Antibody Fv mutants against the TnpV protein from Bacillota

Target sequence: MEGIAGIQYREMNGVQIPVLEGVMSEEKMLASLNRYGRIAAQEMKRTDQAQYEMMLLSGKLMERLMKIQTEAEEYHEKLAESLLKTWTREDRTDPYNTLEMTNLRIQADMEAQKQVMEEIIHPRIG

Starting Fv, numbered sequentially along each chain: VH: QVQLVQSGAEVKKPGASVKVSCKAFGYWSTIDAIHWVRQAPGQGLEWVGWIRPRSGNTNYAQKFQGRVTMTRDTSISTAYMELSRLRSDDTAVYYCARDNPALDKLDIWGQGTMVTVSS VL: DIQMTQSPSSVSASVGDRVTIACRASESIGNKLNWYQQRPGKAPQLLIYAASTLQSGVPSRFSGSGSGTDFTLTINSLQPEDFATYYCQQHYTENVTFGGGTKLEIK

Folding the sequences together gives this model.
């Protein structure tokens, strides 16, 4: 292991695991993620904690979570926008009634999150 | 994970009506449209119409106006298509399919229901 | 309604071949064109939406292109499981319409 700067090791179940230089701590990673990034991290850790920790230490976890969270958030925004447009028309909601529009937005975001969980998060983690 | 499961095959006489069901499993959302598409033996796909389960709003192909009725029962996650005054050229497999409202695609299809109209 | 015309109506090809299927809309539909594969005795399955976006789980040998009125589906390095009928479908209007289909037969 000649001259490799920035590589440190820690022991895990009797095996030396490399910790790459510049890899973010779990705490800092979670703080930097959006809602779907944090949900995906939680689900990955619950499903296979050993793999989660290996990916965290190698830096690959952050790369994967960034991709997942970006896809999930973009899908959520498209879906919620489409739902709000459709439901405003179907319910004949007055667009100037702030309370009604806020309630409809909340419902659209709730349904969008359910669909993102089923179509993006669960299949990626699964 | 999301599945659409349709009712079983039907044999009908000309002039009768048929009602086909499409039940969603694993995920039910009233935000999607459910399309009905038919395919006569050896022929292509023909759109019949759609229903939006949340509102109950429907849109039918002109060919089927006056003969088709689409309904739903959200309490059991089921959409229905009823076709009346059946004729022999209504013999086809009838599919339901989910329309993804954000992406304009029919991404999940039922297994199909064979409706045979014979004299 | 927007008429969708597919060509050819059938094509014979060998495993490993590149196959191209054309679809034309009677008026501009932007990129609101979907492609479906239907294997014998099965329901259609979505391959491509928005003219060129692969549906999740679809092999990368499938690709779509075009906009406006003229669209193509390309299958690179044809496989035995690609023996099926292919349909285009516009989703520009609420009254969606399908092409007549292209039956792909393996020589």

All structures and outcomes here reflect a computational model's reading of the interface, and none was measured at the bench.

Mutant 1. VH Arg98Asn replaced a CDR-H3 arginine that formed a salt bridge with target Glu119. The predicted effect was strongly negative, and the starting Fv remained the parent sequence. The mutant could not be placed on the target with confidence. Asparagine is short and uncharged, so the likely cause was the loss of a charge pair that helped to locate the antibody.

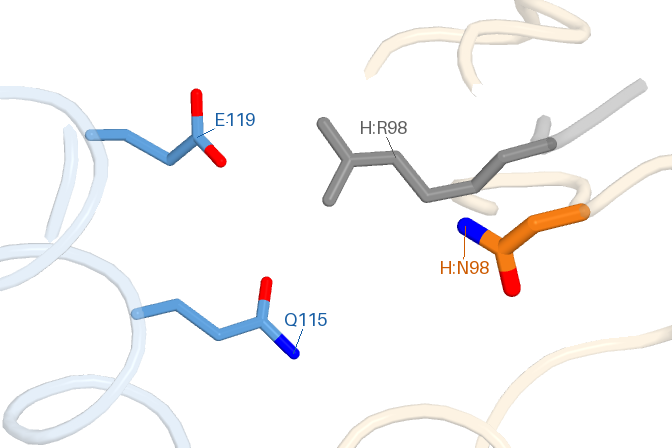
VH Arg98Asn near target Gln115 and Glu119, with the old side chain in gray, the new one in orange and the target residues in blue. These views use one predicted model apiece and draw its polar contacts as dashes; the description keeps to bonds found in a majority of the models.

Mutant 2. VH Ala102Gly removed a CDR-H3 methyl group that rested against target Lys78 and Leu79. The mutation had a negative predicted effect and was dropped. No reliable arrangement of the complex emerged. Glycine offers no side chain for packing and makes the backbone more flexible, and either change could have unsettled the loop.

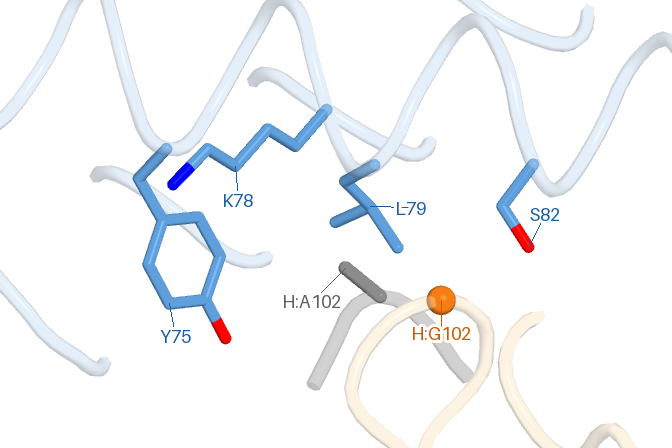
VH Ala102Gly with target Tyr75, Lys78, Leu79 and Ser82.

Mutant 3. VH Ser29Arg put a long, positively charged side chain in CDR-H1, where serine had only grazed target Glu111. The predicted effect was neutral, so the parent sequence stood. Arginine lay against Glu111 and formed a salt bridge with it. Elsewhere, VH Asn57 gained a hydrogen bond to target Glu90, VH Ala102 met target Tyr75, and VL Glu94 paired with target Arg89. The contacts did not explain why these additions brought no benefit.

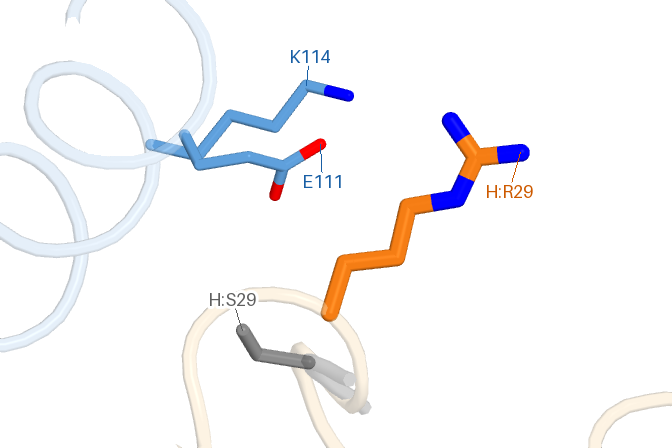
VH Ser29Arg beside target Glu111 and Lys114.

Mutant 4. VH Trp28Thr exchanged a CDR-H1 tryptophan that had no consistent contact with the target. Its predicted effect was positive, and the mutant became the parent sequence. Threonine made a hydrogen bond to target Lys114. VH Asn57 also gained one to target Glu90, while VH Leu103 lost its packing against target Tyr75. A small polar side chain probably suited this charged stretch of helix better than a large ring with no partner.

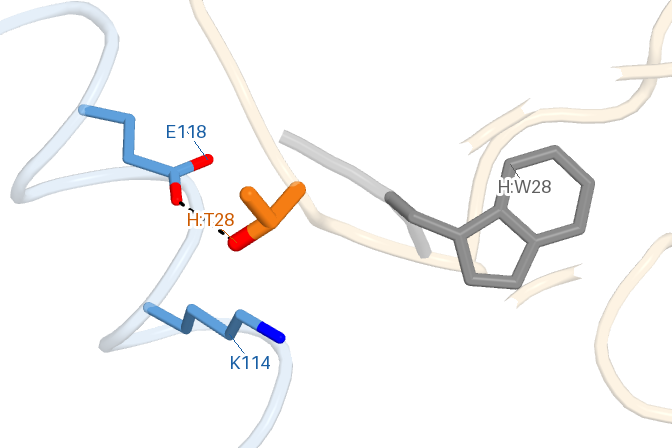
VH Trp28Thr with target Lys114 and Glu118.

Mutant 5. VH Ala102Gly was made in the new parent sequence, where the alanine touched target Tyr75 as well as Lys78 and Leu79. The predicted effect was large and negative, and alanine stayed. Glycine kept only faint contact with Lys78 and Leu79. VH Ile31 settled against target Trp87 and VH Leu103 returned to Tyr75, but these gains did not compensate. The methyl group appeared to supply a close fit that the surrounding residues could not replace.

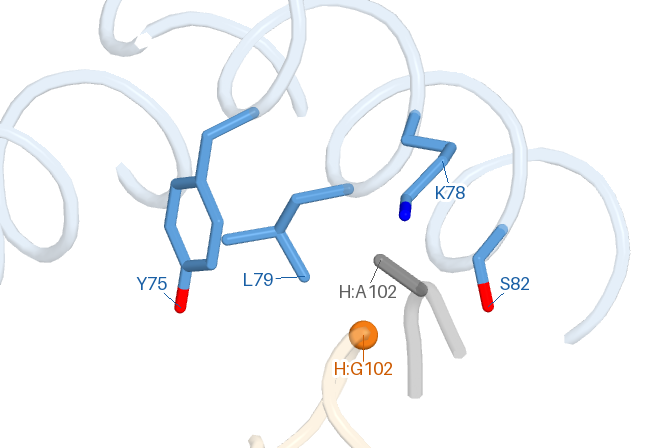
VH Ala102Gly near target Tyr75, Lys78, Leu79 and Ser82.

Mutant 6. VH Thr28Asn altered the residue that was hydrogen-bonded to target Lys114. The prediction was essentially unchanged, and threonine was retained. Asparagine formed a hydrogen bond with target Glu111 instead. This suggested that the position accepted a compact polar residue without requiring one particular partner.

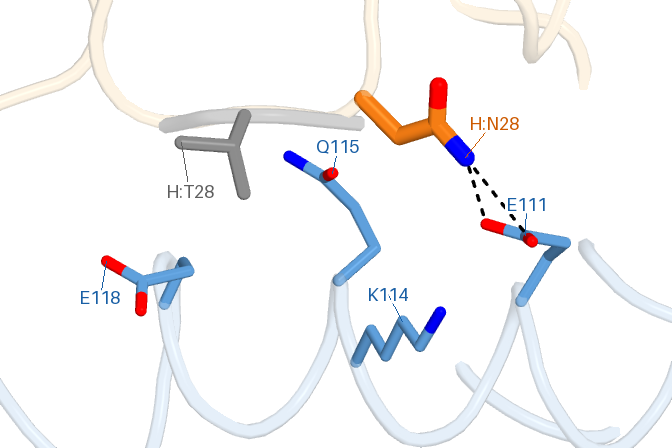
VH Thr28Asn among target Glu111, Lys114, Gln115 and Glu118.

Mutant 7. VH Tyr27Phe took the hydroxyl off a CDR-H1 ring that lightly brushed target Glu118. With a neutral predicted effect, the mutation was not carried forward. Phenylalanine made the same marginal contact, so the hydroxyl seemed to contribute little to the interface.

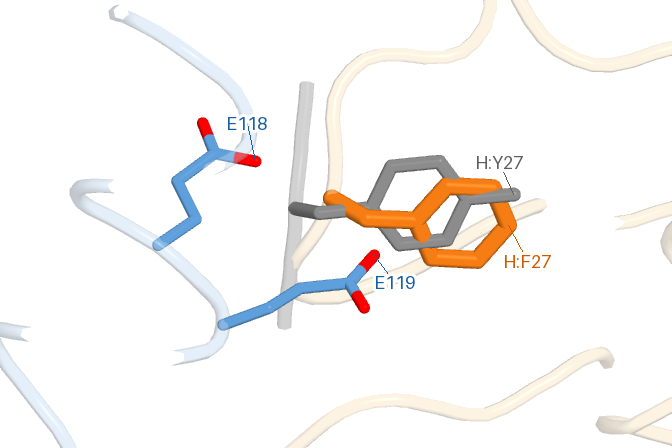
VH Tyr27Phe next to target Glu118 and Glu119.

Mutant 8. VH Arg52Ile replaced a CDR-H2 arginine that lay against target Thr86 and formed a salt bridge with target Glu90, while sitting near the like charge of target Arg89. A strongly negative effect was predicted, and the parent sequence was kept. The position of the antibody on the target became uncertain. Any relief from repulsion by Arg89 was presumably outweighed by losing the Glu90 pairing and putting a branched hydrocarbon in polar surroundings.

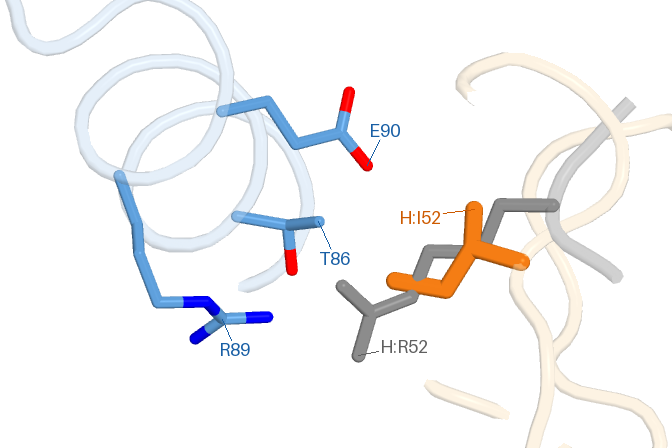
VH Arg52Ile with target Thr86, Arg89 and Glu90.

Mutant 9. VH Arg52Gln substituted a neutral amide for the same arginine, the one contacting target Thr86 and Glu90. The predicted effect was again strongly negative, leaving arginine in place. This complex could not be modelled with confidence either. Since glutamine can form hydrogen bonds, polarity alone seemed insufficient, and the two substitutions together pointed to a need for arginine's charge, its reach or both.

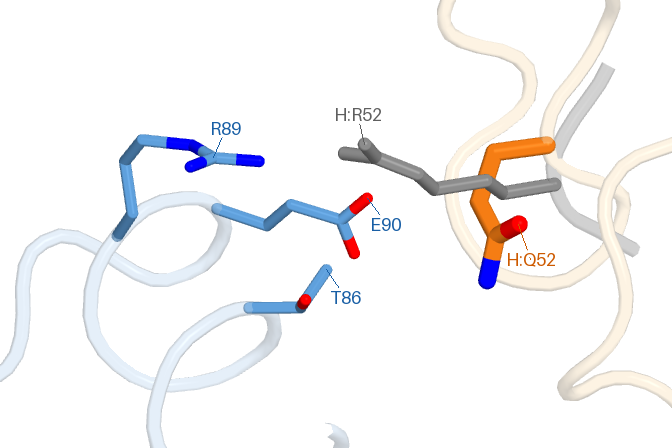
VH Arg52Gln beside target Thr86, Arg89 and Glu90.

Mutant 10. VH Asn100Tyr enlarged a CDR-H3 residue that was hydrogen-bonded to target Tyr75. The predicted effect came out negative, and the mutant was set aside. Tyrosine packed against target Gln115 and formed a hydrogen bond with it. However, the adjacent VH Pro101 lost both its contact with target Leu79 and its backbone hydrogen bond to target Ser82. Accommodating the ring probably shifted the loop away from that helix.

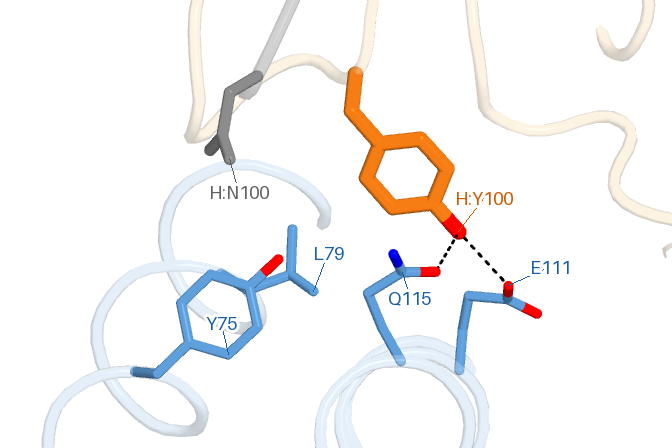
VH Asn100Tyr with target Tyr75, Leu79, Glu111 and Gln115.

Mutant 11. VH Asn100Phe placed a nonpolar ring where asparagine made its hydrogen bond to target Tyr75. This had a strongly negative predicted effect, and asparagine remained. No dependable placement on the target was found. Both aromatic residues were probably too bulky here, and phenylalanine also lacked the hydroxyl that may have given tyrosine a partial substitute for the original bond.

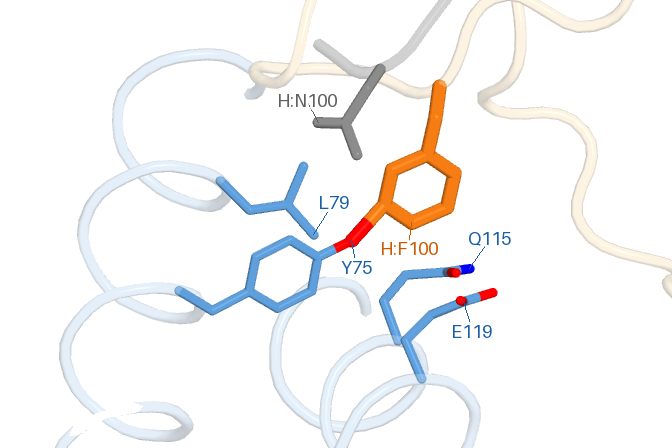
VH Asn100Phe near target Tyr75, Leu79, Gln115 and Glu119.

Mutant 12. VH Leu103Tyr changed a CDR-H3 leucine that made only glancing contact with target Lys78. The effect was predicted to be positive, and the mutation joined VH Trp28Thr in the parent sequence. Tyrosine lay against both target Tyr75 and Lys78, and VH Ile31 gained packing with target Trp87. The broader ring likely covered the target's aromatic side chain and the hydrocarbon part of the lysine better than leucine could.

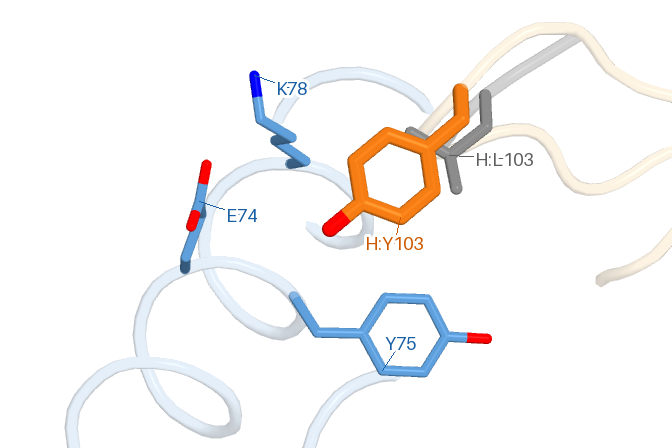
VH Leu103Tyr with target Glu74, Tyr75 and Lys78.

Mutant 13. VH Ile31Val trimmed one carbon from a CDR-H1 side chain in contact with target Leu83, Trp87, Glu111 and Gln115. There was no appreciable predicted effect, and isoleucine was kept. Valine retained only the packing against Leu83, while VH Ser29 gained a hydrogen bond to Glu111. Either Leu83 was the contact that mattered most, or the new bond offset the lost packing.

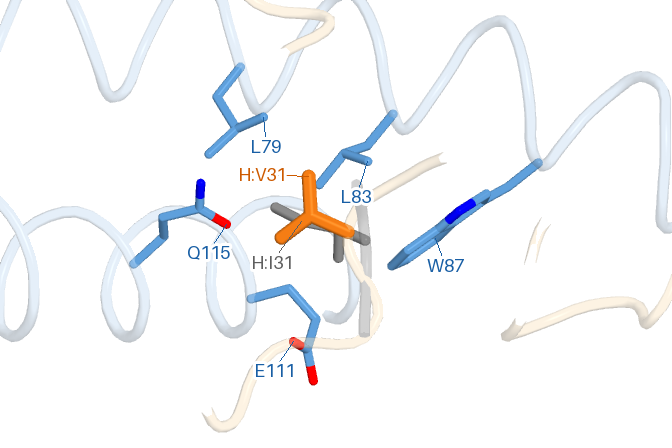
VH Ile31Val among target Leu79, Leu83, Trp87, Glu111 and Gln115.

Mutant 14. VH Asp32Phe replaced a CDR-H1 aspartate that formed a hydrogen bond with target Gln115 and sat close to the like-charged target Glu119. The predicted effect was strongly positive, making this mutant the parent sequence. Phenylalanine nestled against target Leu79 and Gln115. VH Thr28 gained a hydrogen bond to Gln115 and lost its backbone bond to target Glu118, and VH Pro101 added packing against target Ser82. The mutation probably helped both by removing charge repulsion and by covering a hydrophobic surface, although no variant separated the two.

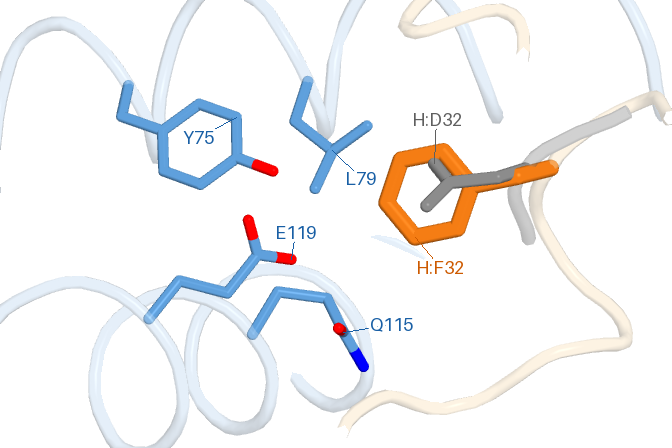
VH Asp32Phe with target Tyr75, Leu79, Gln115 and Glu119.

Mutant 15. VH Ala102Tyr introduced an aromatic side chain where alanine fitted against target Tyr75, Lys78 and Leu79. A large negative effect was predicted, so the parent sequence did not change. Tyrosine engaged only Lys78, through packing and a hydrogen bond. VH Phe32 came away from Leu79, and VH Pro101 lost both its packing and its backbone hydrogen bond with target Ser82. The ring seemed too large for the space and likely pushed neighbouring residues off the helix.

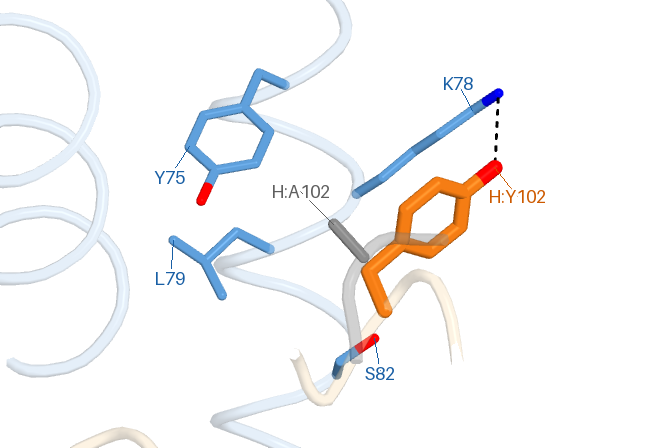
VH Ala102Tyr beside target Tyr75, Lys78, Leu79 and Ser82.

Mutant 16. VH Ala102Trp put an indole ring in place of the same alanine, which contacted target Tyr75, Lys78 and Leu79. Its predicted effect was also strongly negative, and it was not adopted. Tryptophan rested on Lys78 alone. VH Phe32 lost contact with Leu79, and the hydrogen bonds from VH Thr28 to target Lys114 and from VH Asn57 to target Glu90 disappeared. Together with the glycine and tyrosine mutants, this suggested a tight site that needed a small side chain and could not hold a large one.

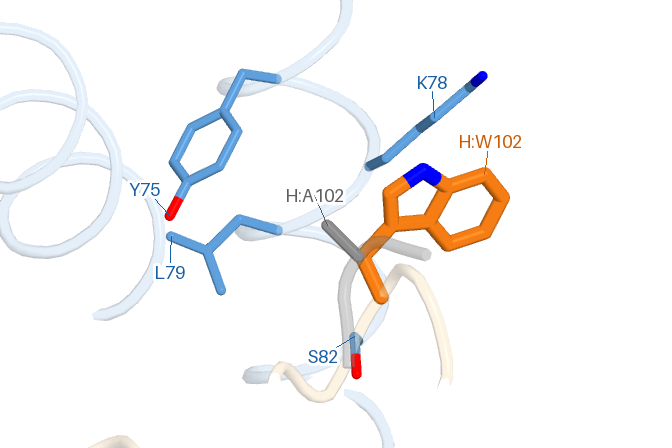
VH Ala102Trp with target Tyr75, Lys78, Leu79 and Ser82.

The best design overall was mutant 14, carrying VH Trp28Thr + Asp32Phe + Leu103Tyr with VL unchanged. Relative to the starting Fv, the combined predicted effect was strongly positive, and the interface was modelled with confidence.

Final Fv: VH: QVQLVQSGAEVKKPGASVKVSCKAFGYTSTIFAIHWVRQAPGQGLEWVGWIRPRSGNTNYAQKFQGRVTMTRDTSISTAYMELSRLRSDDTAVYYCARDNPAYDKLDIWGQGTMVTVSS VL: DIQMTQSPSSVSASVGDRVTIACRASESIGNKLNWYQQRPGKAPQLLIYAASTLQSGVPSRFSGSGSGTDFTLTINSLQPEDFATYYCQQHYTENVTFGGGTKLEIK

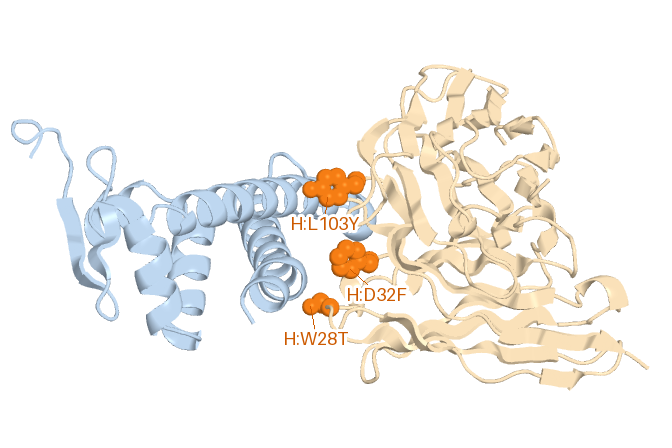
The whole final complex, with the target in pale blue, the Fv in pale orange and the side chains that differ from the start as orange spheres.

The predictions favored a binder that covered the target's helical patch of Tyr75, Leu79, Leu83 and Trp87 with closely fitting side chains. Aromatic rings suited VH position 32, against target Leu79 and Gln115, and VH position 103, against target Tyr75 and Lys78. VH position 31 accepted either isoleucine or valine against target Leu83. The middle of CDR-H3 did best with compact residues: VH Asn100 bonded to target Tyr75, and VH Ala102 tucked against target Tyr75, Lys78 and Leu79. Between them VH Pro101, which was never varied, contacted target Leu79 and Ser82.

Around that patch, the predictions favored positive or polar partners for the target's charged residues. VH Arg98 paired with target Glu119 and VH Arg52 with target Glu90, and neither tolerated the replacements tried. A small hydrogen-bonding residue, threonine or asparagine, suited VH position 28. The final model also showed salt bridges from VH Arg54 to target Asp91 and from VL Glu94 to target Arg89, plus hydrogen bonds from VH Ser55 and Asn57 to target Glu90, though these positions were not tested.

The predictions disfavored removing VH Arg52 or Arg98, leaving an acidic residue at VH position 32 near target Glu119, putting aromatic rings at VH positions 100 or 102, and reducing VH Ala102 to glycine. A new contact was not enough in itself, particularly when it came at the cost of the fit against target Leu79 and Ser82.